Researcher: The target is SsrA-binding protein: MAPKGSQRVVNKIVAENRKARFNYEIIDTYEAGLVLTGTEVKSLREGKANIAESYASDEGDEIWLINSHLPEYLQANRFNHEPRRRRKLLLNKREINRLRAGINRDGMTLVPLKVYFNEKGRAKLELALAKGKKLHDKRETEKERDWNRQKSRLLKGNSQ

The starting nanobody, numbered sequentially along its chain, is: QVKLEESGGGLVQAGGSLRLSCAASERAEFFPIMAWFRQAPGAEREFVAVIRGGGGKTYYADSVKGRFTISRDNAKVTVYLQMNNLKREDTAVYFCAVGLSQRLATSPEDYLYWGQGTQVTVSS

Structure prediction before any mutation:
């Protein structure tokens, strides 16, 4: 039932990279378009995309989404796409220059956060300019886990 | 947690060749950089080579440049080190490592997960 008073079409999220914020400090985010084949658009609309193993990188003057997985569209008769094909991102020149500087000067990584359809039904990618968390930050988390494990063993006595 | 497993080490005569492999056991996490380090007895772990995914940019320590080639197979999530013209100074335990930076990092603290190592011994 449509709600009274307004009709709002919200972005339809297809896939998220939920591990991104655990591994990365997010500096800035960007909305990028995606250059997709017809079968890729249809596959994305079925909601089975996986971006958790993906990242974006500069190559030439373009930014490319690497290792994103869009399953084959099973109803295609003759042509289908390669599921992990490289996919060109659509960004303006200023955005590309900023992202390339982040990668090449500051050691940052371009991390896909989510892929969605916007209000116009176009496929979009939320792309983060991010820093990988330092080993020290990870070691503090591991050290806390190790301490909790050791404490649990001592409280239970000699479990082995 | 990601497990890395090196293979391909062994004993080789000076001037010989070896090819090291390292495979990540988990498929759910992609690492923008993969690298090889080595450690001789009594020495600090030293950088050997690094490769970036997407375009395959590489960087080498001066001591191995021109003799060693790093490559990766994205389909198998595997990194390789082809070592040619081996010298006695190349004798070490070789470790693979993975990191989250797209920068071609040469310091161990920039890498999150490490393999257990494979021994390479170069005899005269």
């Amino acid at each position: 039932m449509a709600p009274k008073g307004s009709q709002r079409v919200v972005n339809k999220i297809v896939a998220e990279n939920r591990k991104a914020r655990f591994n990365y400090e997010i500096i800035d985010t960007y909305e990028a378009g995606l250059v997709l084949t017809g079968t890729e658009v249809k596959s994305l609309r079925e909601g089975k995309a996986n971006i958790a193993e993906s990242y974006a990188s500069d190559e030439g003057d373009e930014i490319w989404l690497i290792n994103s997985h869009l399953p084959e569209y099973l109803q295609a008769n003759r042509f289908n796409h390669e599921p992990r094909r490289r996919r060109k991102l659509l960004l303006n020149k200023r955005e590309i220059n900023r992202l390339r500087a982040g990668i090449n000067r500051d050691g940052m990584t371009l991390v896909p956060l989510k892929v969605y359809f916007n209000e116009k039904g176009r496929a979009k990618l939320e792309l983060a300019l991010a820093k990988g968390k330092k080993l020290h930050d990870k070691r503090e988390t591991e050290k806390e886990r190790d301490w909790n494990r050791q404490k649990s063993r001592l409280l239970k006595g000699n479990s082995q | 947690q990601v497990k890395l497993e090196e293979s391909g080490g062994g004993l080789v005569q000076a001037g010989g060749s070896l090819r090291l492999s390292c495979a990540a056991s988990e498929r759910a996490e992609f690492f923008p950089i993969m690298a090889w380090f080595r450690q001789a007895p009594g020495a600090e772990r030293e950088f050997v080579a690094v490769i970036r995914g997407g375009g395959g940019k590489t960087y080498y320590a001066d001591s191995v440049k021109g003799r060693f080639t790093i490559s990766r197979d994205n389909a198998k999530v595997t990194v390789y080190l082809q070592m040619n013209n081996l010298k006695r100074e190349d004798t070490a335990v070789y470790f693979c490592a993975v990191g989250l930076s797209q920068r071609l990092a040469t310091s161990p603290e920039d890498y999150l997960y490490w393999g257990q190592g494979t021994q390479v011994t170069v005899s005269s």

Modeller: Every structure here, and every gain, loss or lack of change, is a computational estimate rather than a measurement.

Researcher: Does L to I at position 100 make this a better or a worse binder?

Modeller: A worse one, by prediction. In CDR3, L100 rests against target N23, Y24 and G132, and its backbone hydrogen-bonds to target T109. With isoleucine, no reliable pose emerges. Branching nearer the backbone may be awkward in this particular design, which remains the parent, our best so far.

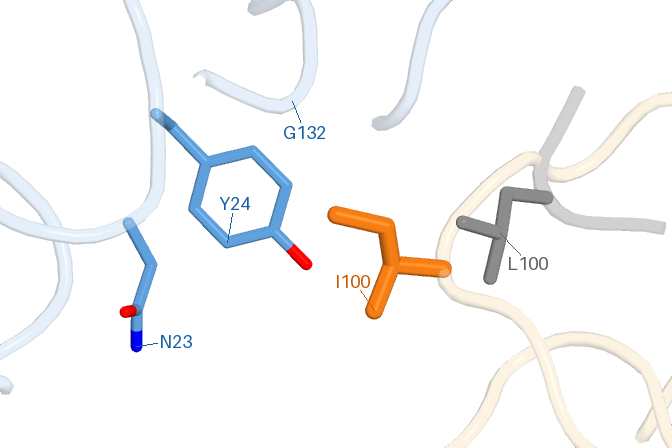
L to I at position 100 near target N23, Y24 and G132, with the old side chain gray, the new one orange and target residues blue. Throughout, dashed lines are the polar contacts of just the one model drawn; only those that persist from model to model count as bonds in the text.

Researcher: Should I worry that G to A at position 53 might wreck binding?

Modeller: Yes, binding is predicted to worsen. The backbone of G53, in CDR2, hydrogen-bonds to target Y55, and the variant cannot be placed with confidence. Alanine could still make that bond, so the contacts leave the loss unexplained.

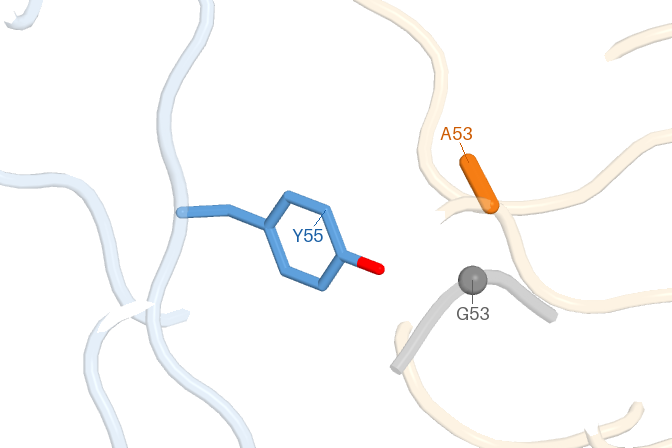
G to A at position 53, beside target Y55.

Researcher: Is G to P at position 53, with Y to F at position 111, predicted to improve on the parent?

Modeller: No, it is a step backward, with no dependable pose. Proline restricts the backbone and removes its amide hydrogen, which might disturb the bond to target Y55. Binder Y111 has no stable target contact, but we cannot separate the two replacements.

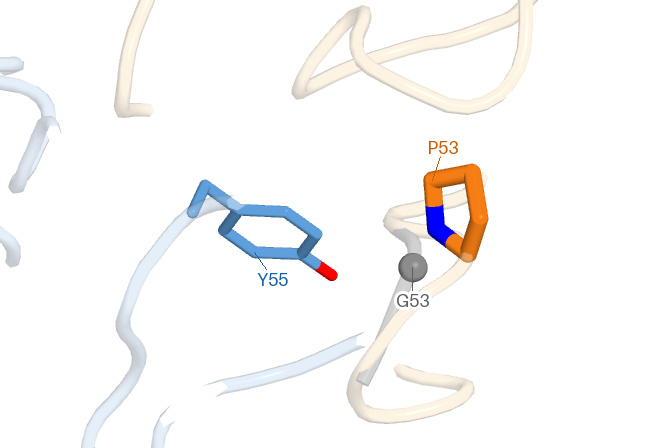
G to P at position 53, overlaid on the parent's pose beside target Y55.

Researcher: Take P to I at position 32, S to K at position 107 and Y to F at position 113. Better or worse?

Modeller: Better, as modelled, and this becomes the parent. In CDR1, P32 only grazes target Y24 and T109, whereas I32 lies against target Y55. Positions 107 and 113 make no lasting contact before or after. The pose moves: binder R52 also settles against Y55, and binder Q102 gains packing with target I103 and a hydrogen bond to the target's L110 backbone. Hydrogen bonds from binder E29, R52 and S101 to target N23, S57 and G107, respectively, disappear. Better nonpolar packing may outweigh them, though no single replacement can take the credit.

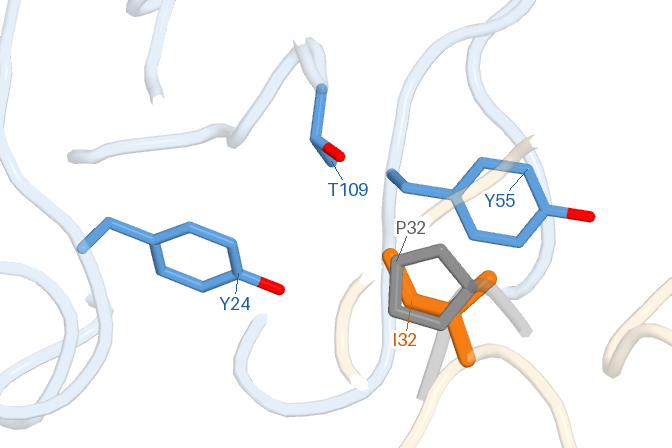
P to I at position 32, near target Y24, Y55 and T109.

Researcher: Is A to S at position 28 a threat to binding?

Modeller: No, it is expected to enhance it, and we keep it. Either side chain only brushes target K19, while binder F113 gains contact with target L135. A hydroxyl may suit this edge of CDR1, but the local contacts show no clear cause.

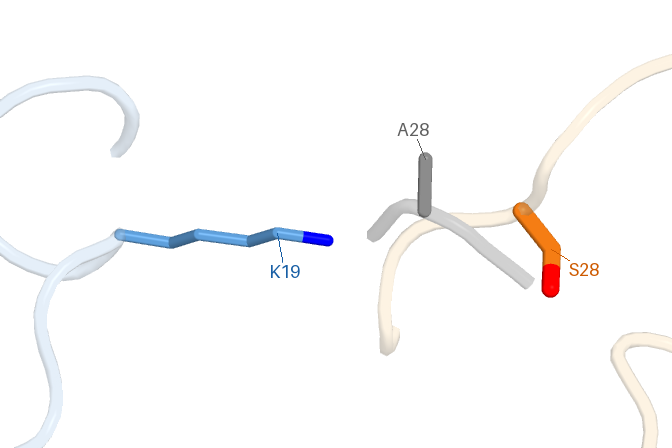
A to S at position 28, near target K19.

Researcher: On this parent, is L to I at position 100 a predicted improvement?

Modeller: No, a large step backward. Leucine still sits against target N23, Y24 and G132 with its backbone bond to T109, and isoleucine again gives no trustworthy pose. The replacements kept so far do not accommodate it.

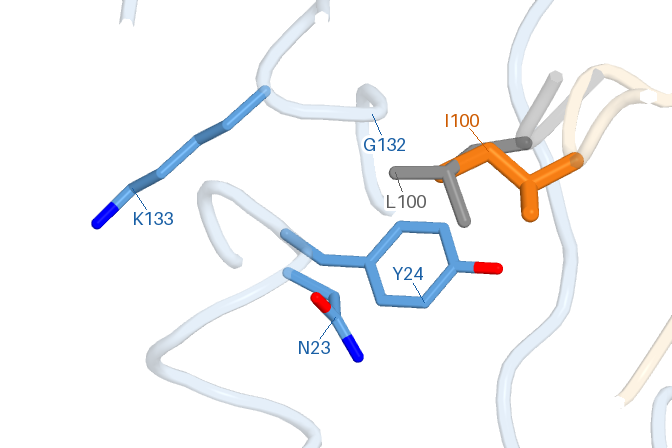
L to I at position 100, near target N23, Y24, G132 and K133.

Researcher: Does R to K at position 52 give a better or a worse binder?

Modeller: A worse one, in the prediction. R52, in CDR2, both packs against and hydrogen-bonds to target Y55; lysine keeps only the packing. Binder E29 also loses a salt bridge to target K138, and binder L100 and L112 lose target G132 and L135, respectively. Arginine's flat, multi-donor tip probably suits the tyrosine better than the same charge on lysine.

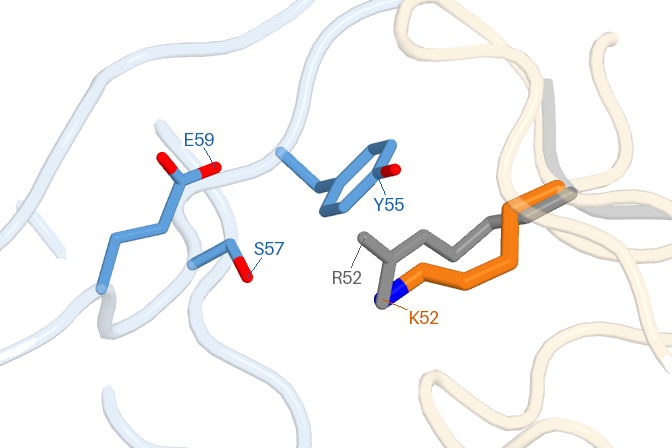
R to K at position 52, near target Y55, S57 and E59.

Researcher: Should E to Q at position 29 concern me?

Modeller: Yes, binding is predicted to worsen sharply, and the pose becomes uncertain. Glutamine is similar in size but neutral, so it cannot form the salt bridge that E29 makes with target K138. That charge may help steady CDR1 in this parent.

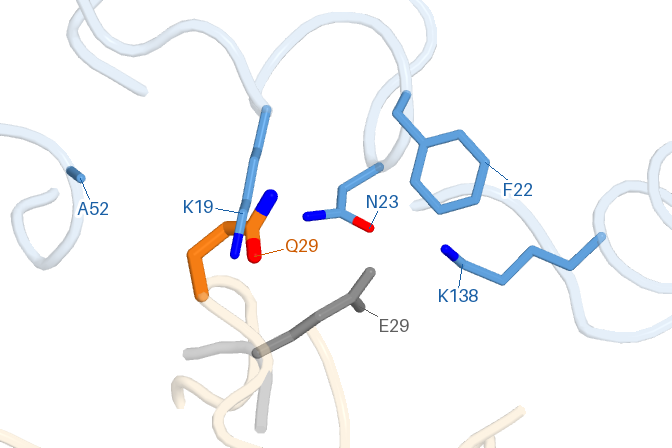
E to Q at position 29, overlaid on the parent's pose near target K19, N23 and K138.

Researcher: Do R to A at position 52, L to I at position 100 and F to L at position 113 together improve on the parent?

Modeller: No, they are computed to be far worse, with no convincing placement. They alter contacts with target Y55, the patch around Y24, and L135 at once. Alanine lacks arginine's reach, and isoleucine alone already hurts this parent, so we learn little about position 113.

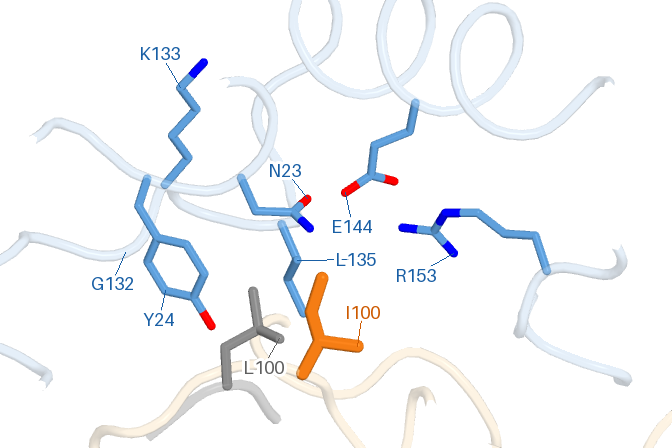
L to I at position 100, near target N23, Y24, G132 and L135.

Researcher: Better or worse with G to H at position 54 and Q to G at position 102?

Modeller: Much worse, by prediction, without a credible pose. Binder G54 just skims target I66 and N67, where histidine might crowd. Q102, in CDR3, lies against target Y55, I103 and T109 and hydrogen-bonds to the backbones of A56 and L110. Removing that side chain is a plausible cause, though not an isolated one.

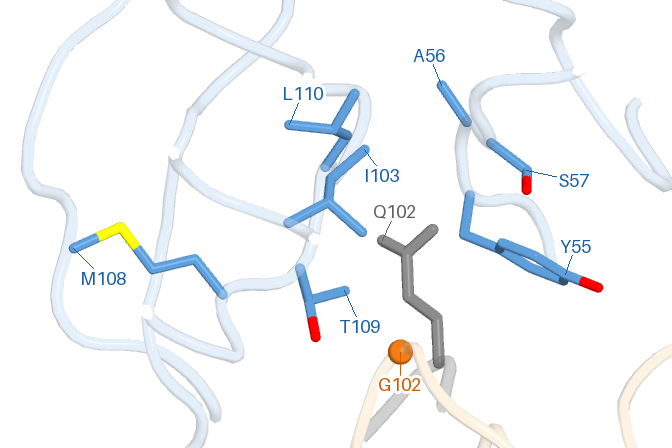
Q to G at position 102, overlaid on the parent's pose near target Y55, A56, I103, T109 and L110.

Researcher: Could I to P at position 32, with L to E at position 112, damage binding?

Modeller: Yes, the predicted damage is large, and no firm pose remains. Proline removes the isoleucine that meets target Y55. Binder L112 nestles against target K134 and L135, and glutamate is probably a poor substitute for that nonpolar contact, despite the nearby lysine. Either could be responsible.

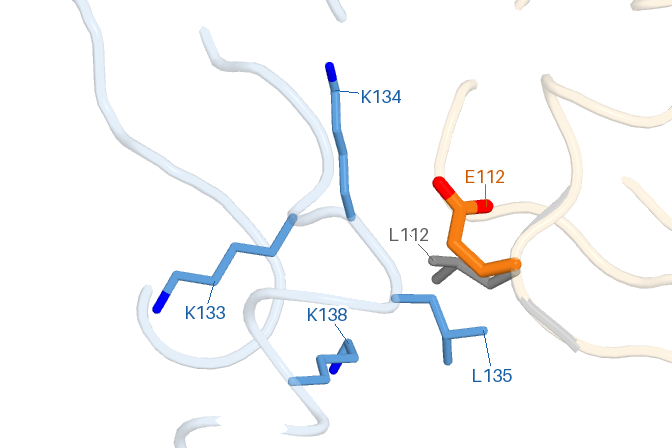
L to E at position 112, overlaid on the parent's pose near target K133, K134, L135 and K138.

Researcher: Is R to N at position 52, with L to R at position 112, expected to beat the parent?

Modeller: No, it falls far behind. The shorter N52 leaves target Y55 and scarcely reaches S57 and E59, while R112 keeps target L135 but not K134. In the shifted pose, binder R27 meets target E53 and R84, but binder E29, F30 and L100 lose target K138, E53 and N23, respectively. Losing arginine's hold on Y55 may contribute, as with lysine.

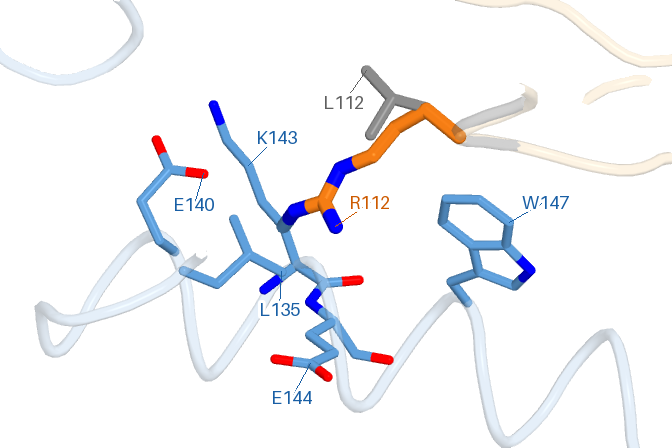
L to R at position 112, with the parent overlaid on the new pose near target L135, E140 and E144.

Researcher: Take E to F at position 29, I to P at position 32 and L to E at position 112. Better or worse?

Modeller: Far worse, as computed, and the binder has no well-defined position. Phenylalanine cannot form a salt bridge with target K138, and it does not rescue the other two replacements, which already do badly together.

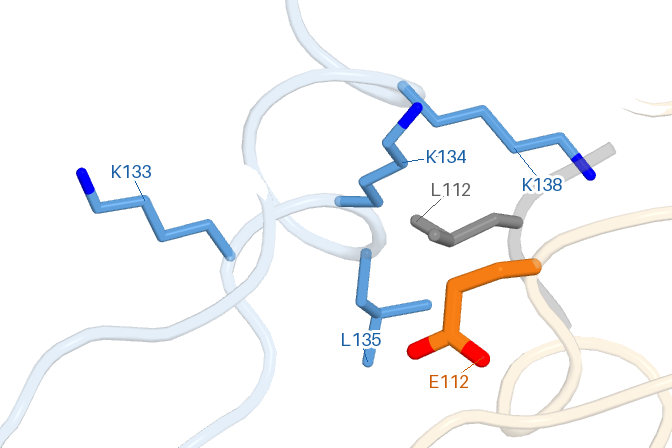
L to E at position 112, near target K133, K134, L135 and K138.

Researcher: Should I worry about G to A at position 53 on this parent?

Modeller: No, here it is predicted to enhance binding, and it carries forward. A53 keeps the backbone bond to target Y55, although binder E29 loses target K138 and binder F113 loses target L135. Alanine may stiffen CDR2 in a shape that suits this pose, but the contacts do not explain the gain. The same replacement hurts the starting design, so context matters.

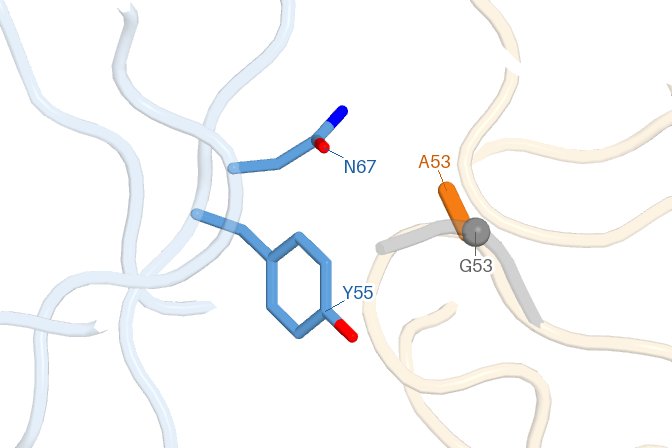
G to A at position 53, with the parent overlaid on the new pose near target Y55 and N67.

Researcher: Is L to I at position 100, with A to S at position 105, a predicted improvement?

Modeller: Yes, and the pair gives us a new parent. I100 keeps leucine's contacts with target N23, Y24 and G132 and its backbone bond to Y24, losing the one to T109. Binder position 105 has no persistent contact either way. A53 or S105 may help accommodate isoleucine now, but the contacts cannot tell us which replacement brings the gain.

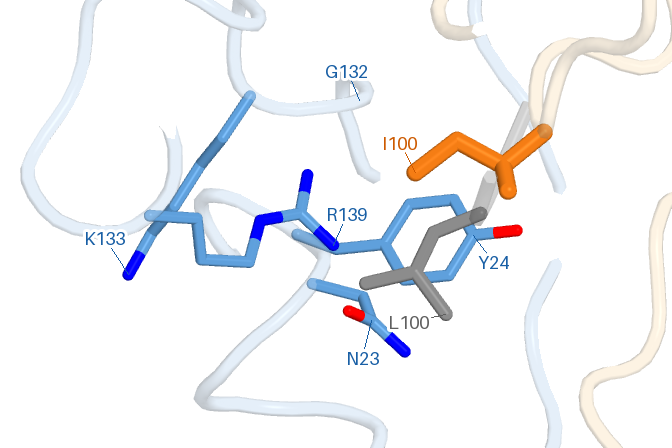
L to I at position 100, near target N23, Y24, G132, K133 and R139.

Researcher: Better or worse with S to N at position 28, I to M at position 100 and F to D at position 113?

Modeller: Worse, by prediction. N28 newly grazes target K19. M100 keeps target Y24 and G132, loses N23, and moves its backbone bond from Y24 to T109. D113 touches target L135, as F113 does in this parent, and bonds to its backbone. Binder V2 also reaches L135, and binder E29 and R52 gain salt bridges to target K138 and E59. However, binder Q102 loses hydrogen bonds to target S57 and T109, and binder L112 leaves L135. Those losses may outweigh the gains.

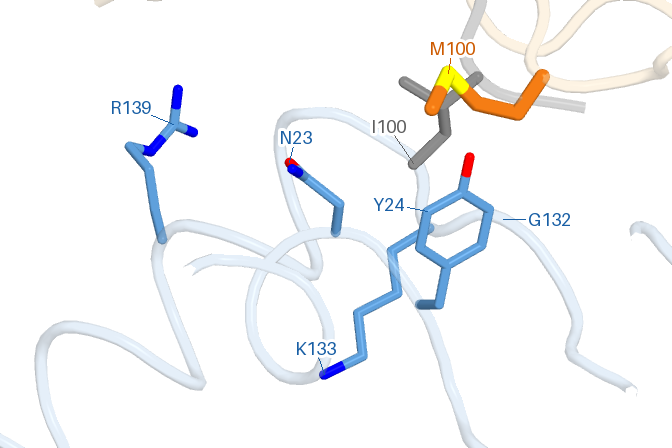
I to M at position 100, near target N23, Y24, G132, K133 and R139.

Researcher: Might Q to R at position 102 wreck binding?

Modeller: Yes, it is predicted to be far worse, with no reliable pose. Q102 fits among target Y55, I103 and T109 and hydrogen-bonds to A56, S57, T109 and L110. Arginine is longer and charged, and its side chain cannot accept hydrogen bonds, so it probably cannot reproduce that network.

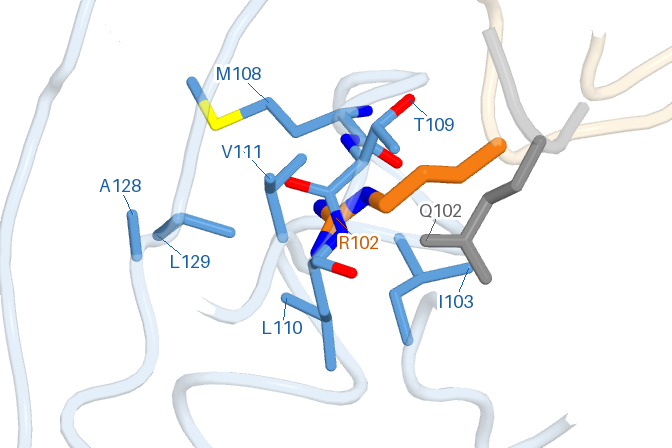
Q to R at position 102, overlaid on the parent's pose near target I103, T109 and L110.

Researcher: Which design is best overall?

Modeller: The parent carrying S28, I32, A53, I100, S105, K107 and F113: QVKLEESGGGLVQAGGSLRLSCAASERSEFFIIMAWFRQAPGAEREFVAVIRAGGGKTYYADSVKGRFTISRDNAKVTVYLQMNNLKREDTAVYFCAVGISQRLSTKPEDYLFWGQGTQVTVSS

It is predicted to bind far better than the start, with moderate confidence in the modelled interface.

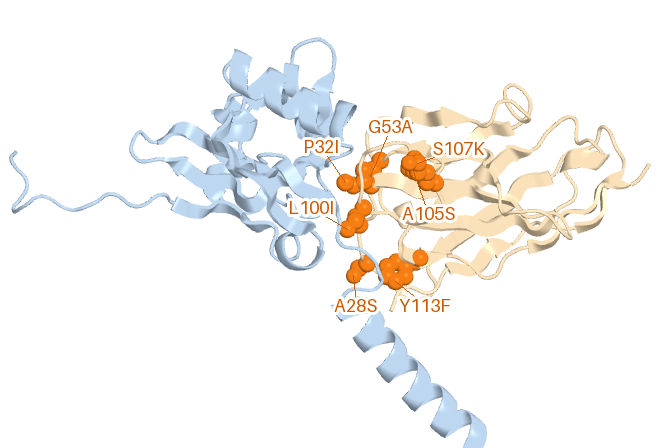
The whole final complex, with the target pale blue, the binder pale orange and side chains that differ from the start as orange spheres.

Researcher: What does this target want from a binder?

Modeller: The predictions favor surrounding target Y55 with nonpolar I32, arginine at 52 for packing and hydrogen bonding, and a small residue at 53 offering a backbone bond. They favor glutamine at 102, reaching the target's A56 and L110 backbones, and leucine or isoleucine at 100 against target N23, Y24 and G132. Hydrophobic L112 and F113 cover target L135, while binder R27 and F30 meet target E53 through a salt bridge and packing.

They disfavor arginine at 102, lysine at 52 and removing the charge at 29 where it pairs with target K138. Shorter residues at 52, glycine at 102, proline at 32 or 53, and charges at 112 or 113 also look risky, though that evidence comes from combined replacements. Alanine at 53 and isoleucine at 100 appear in both losses and gains, so judge them together with the rest of the binder.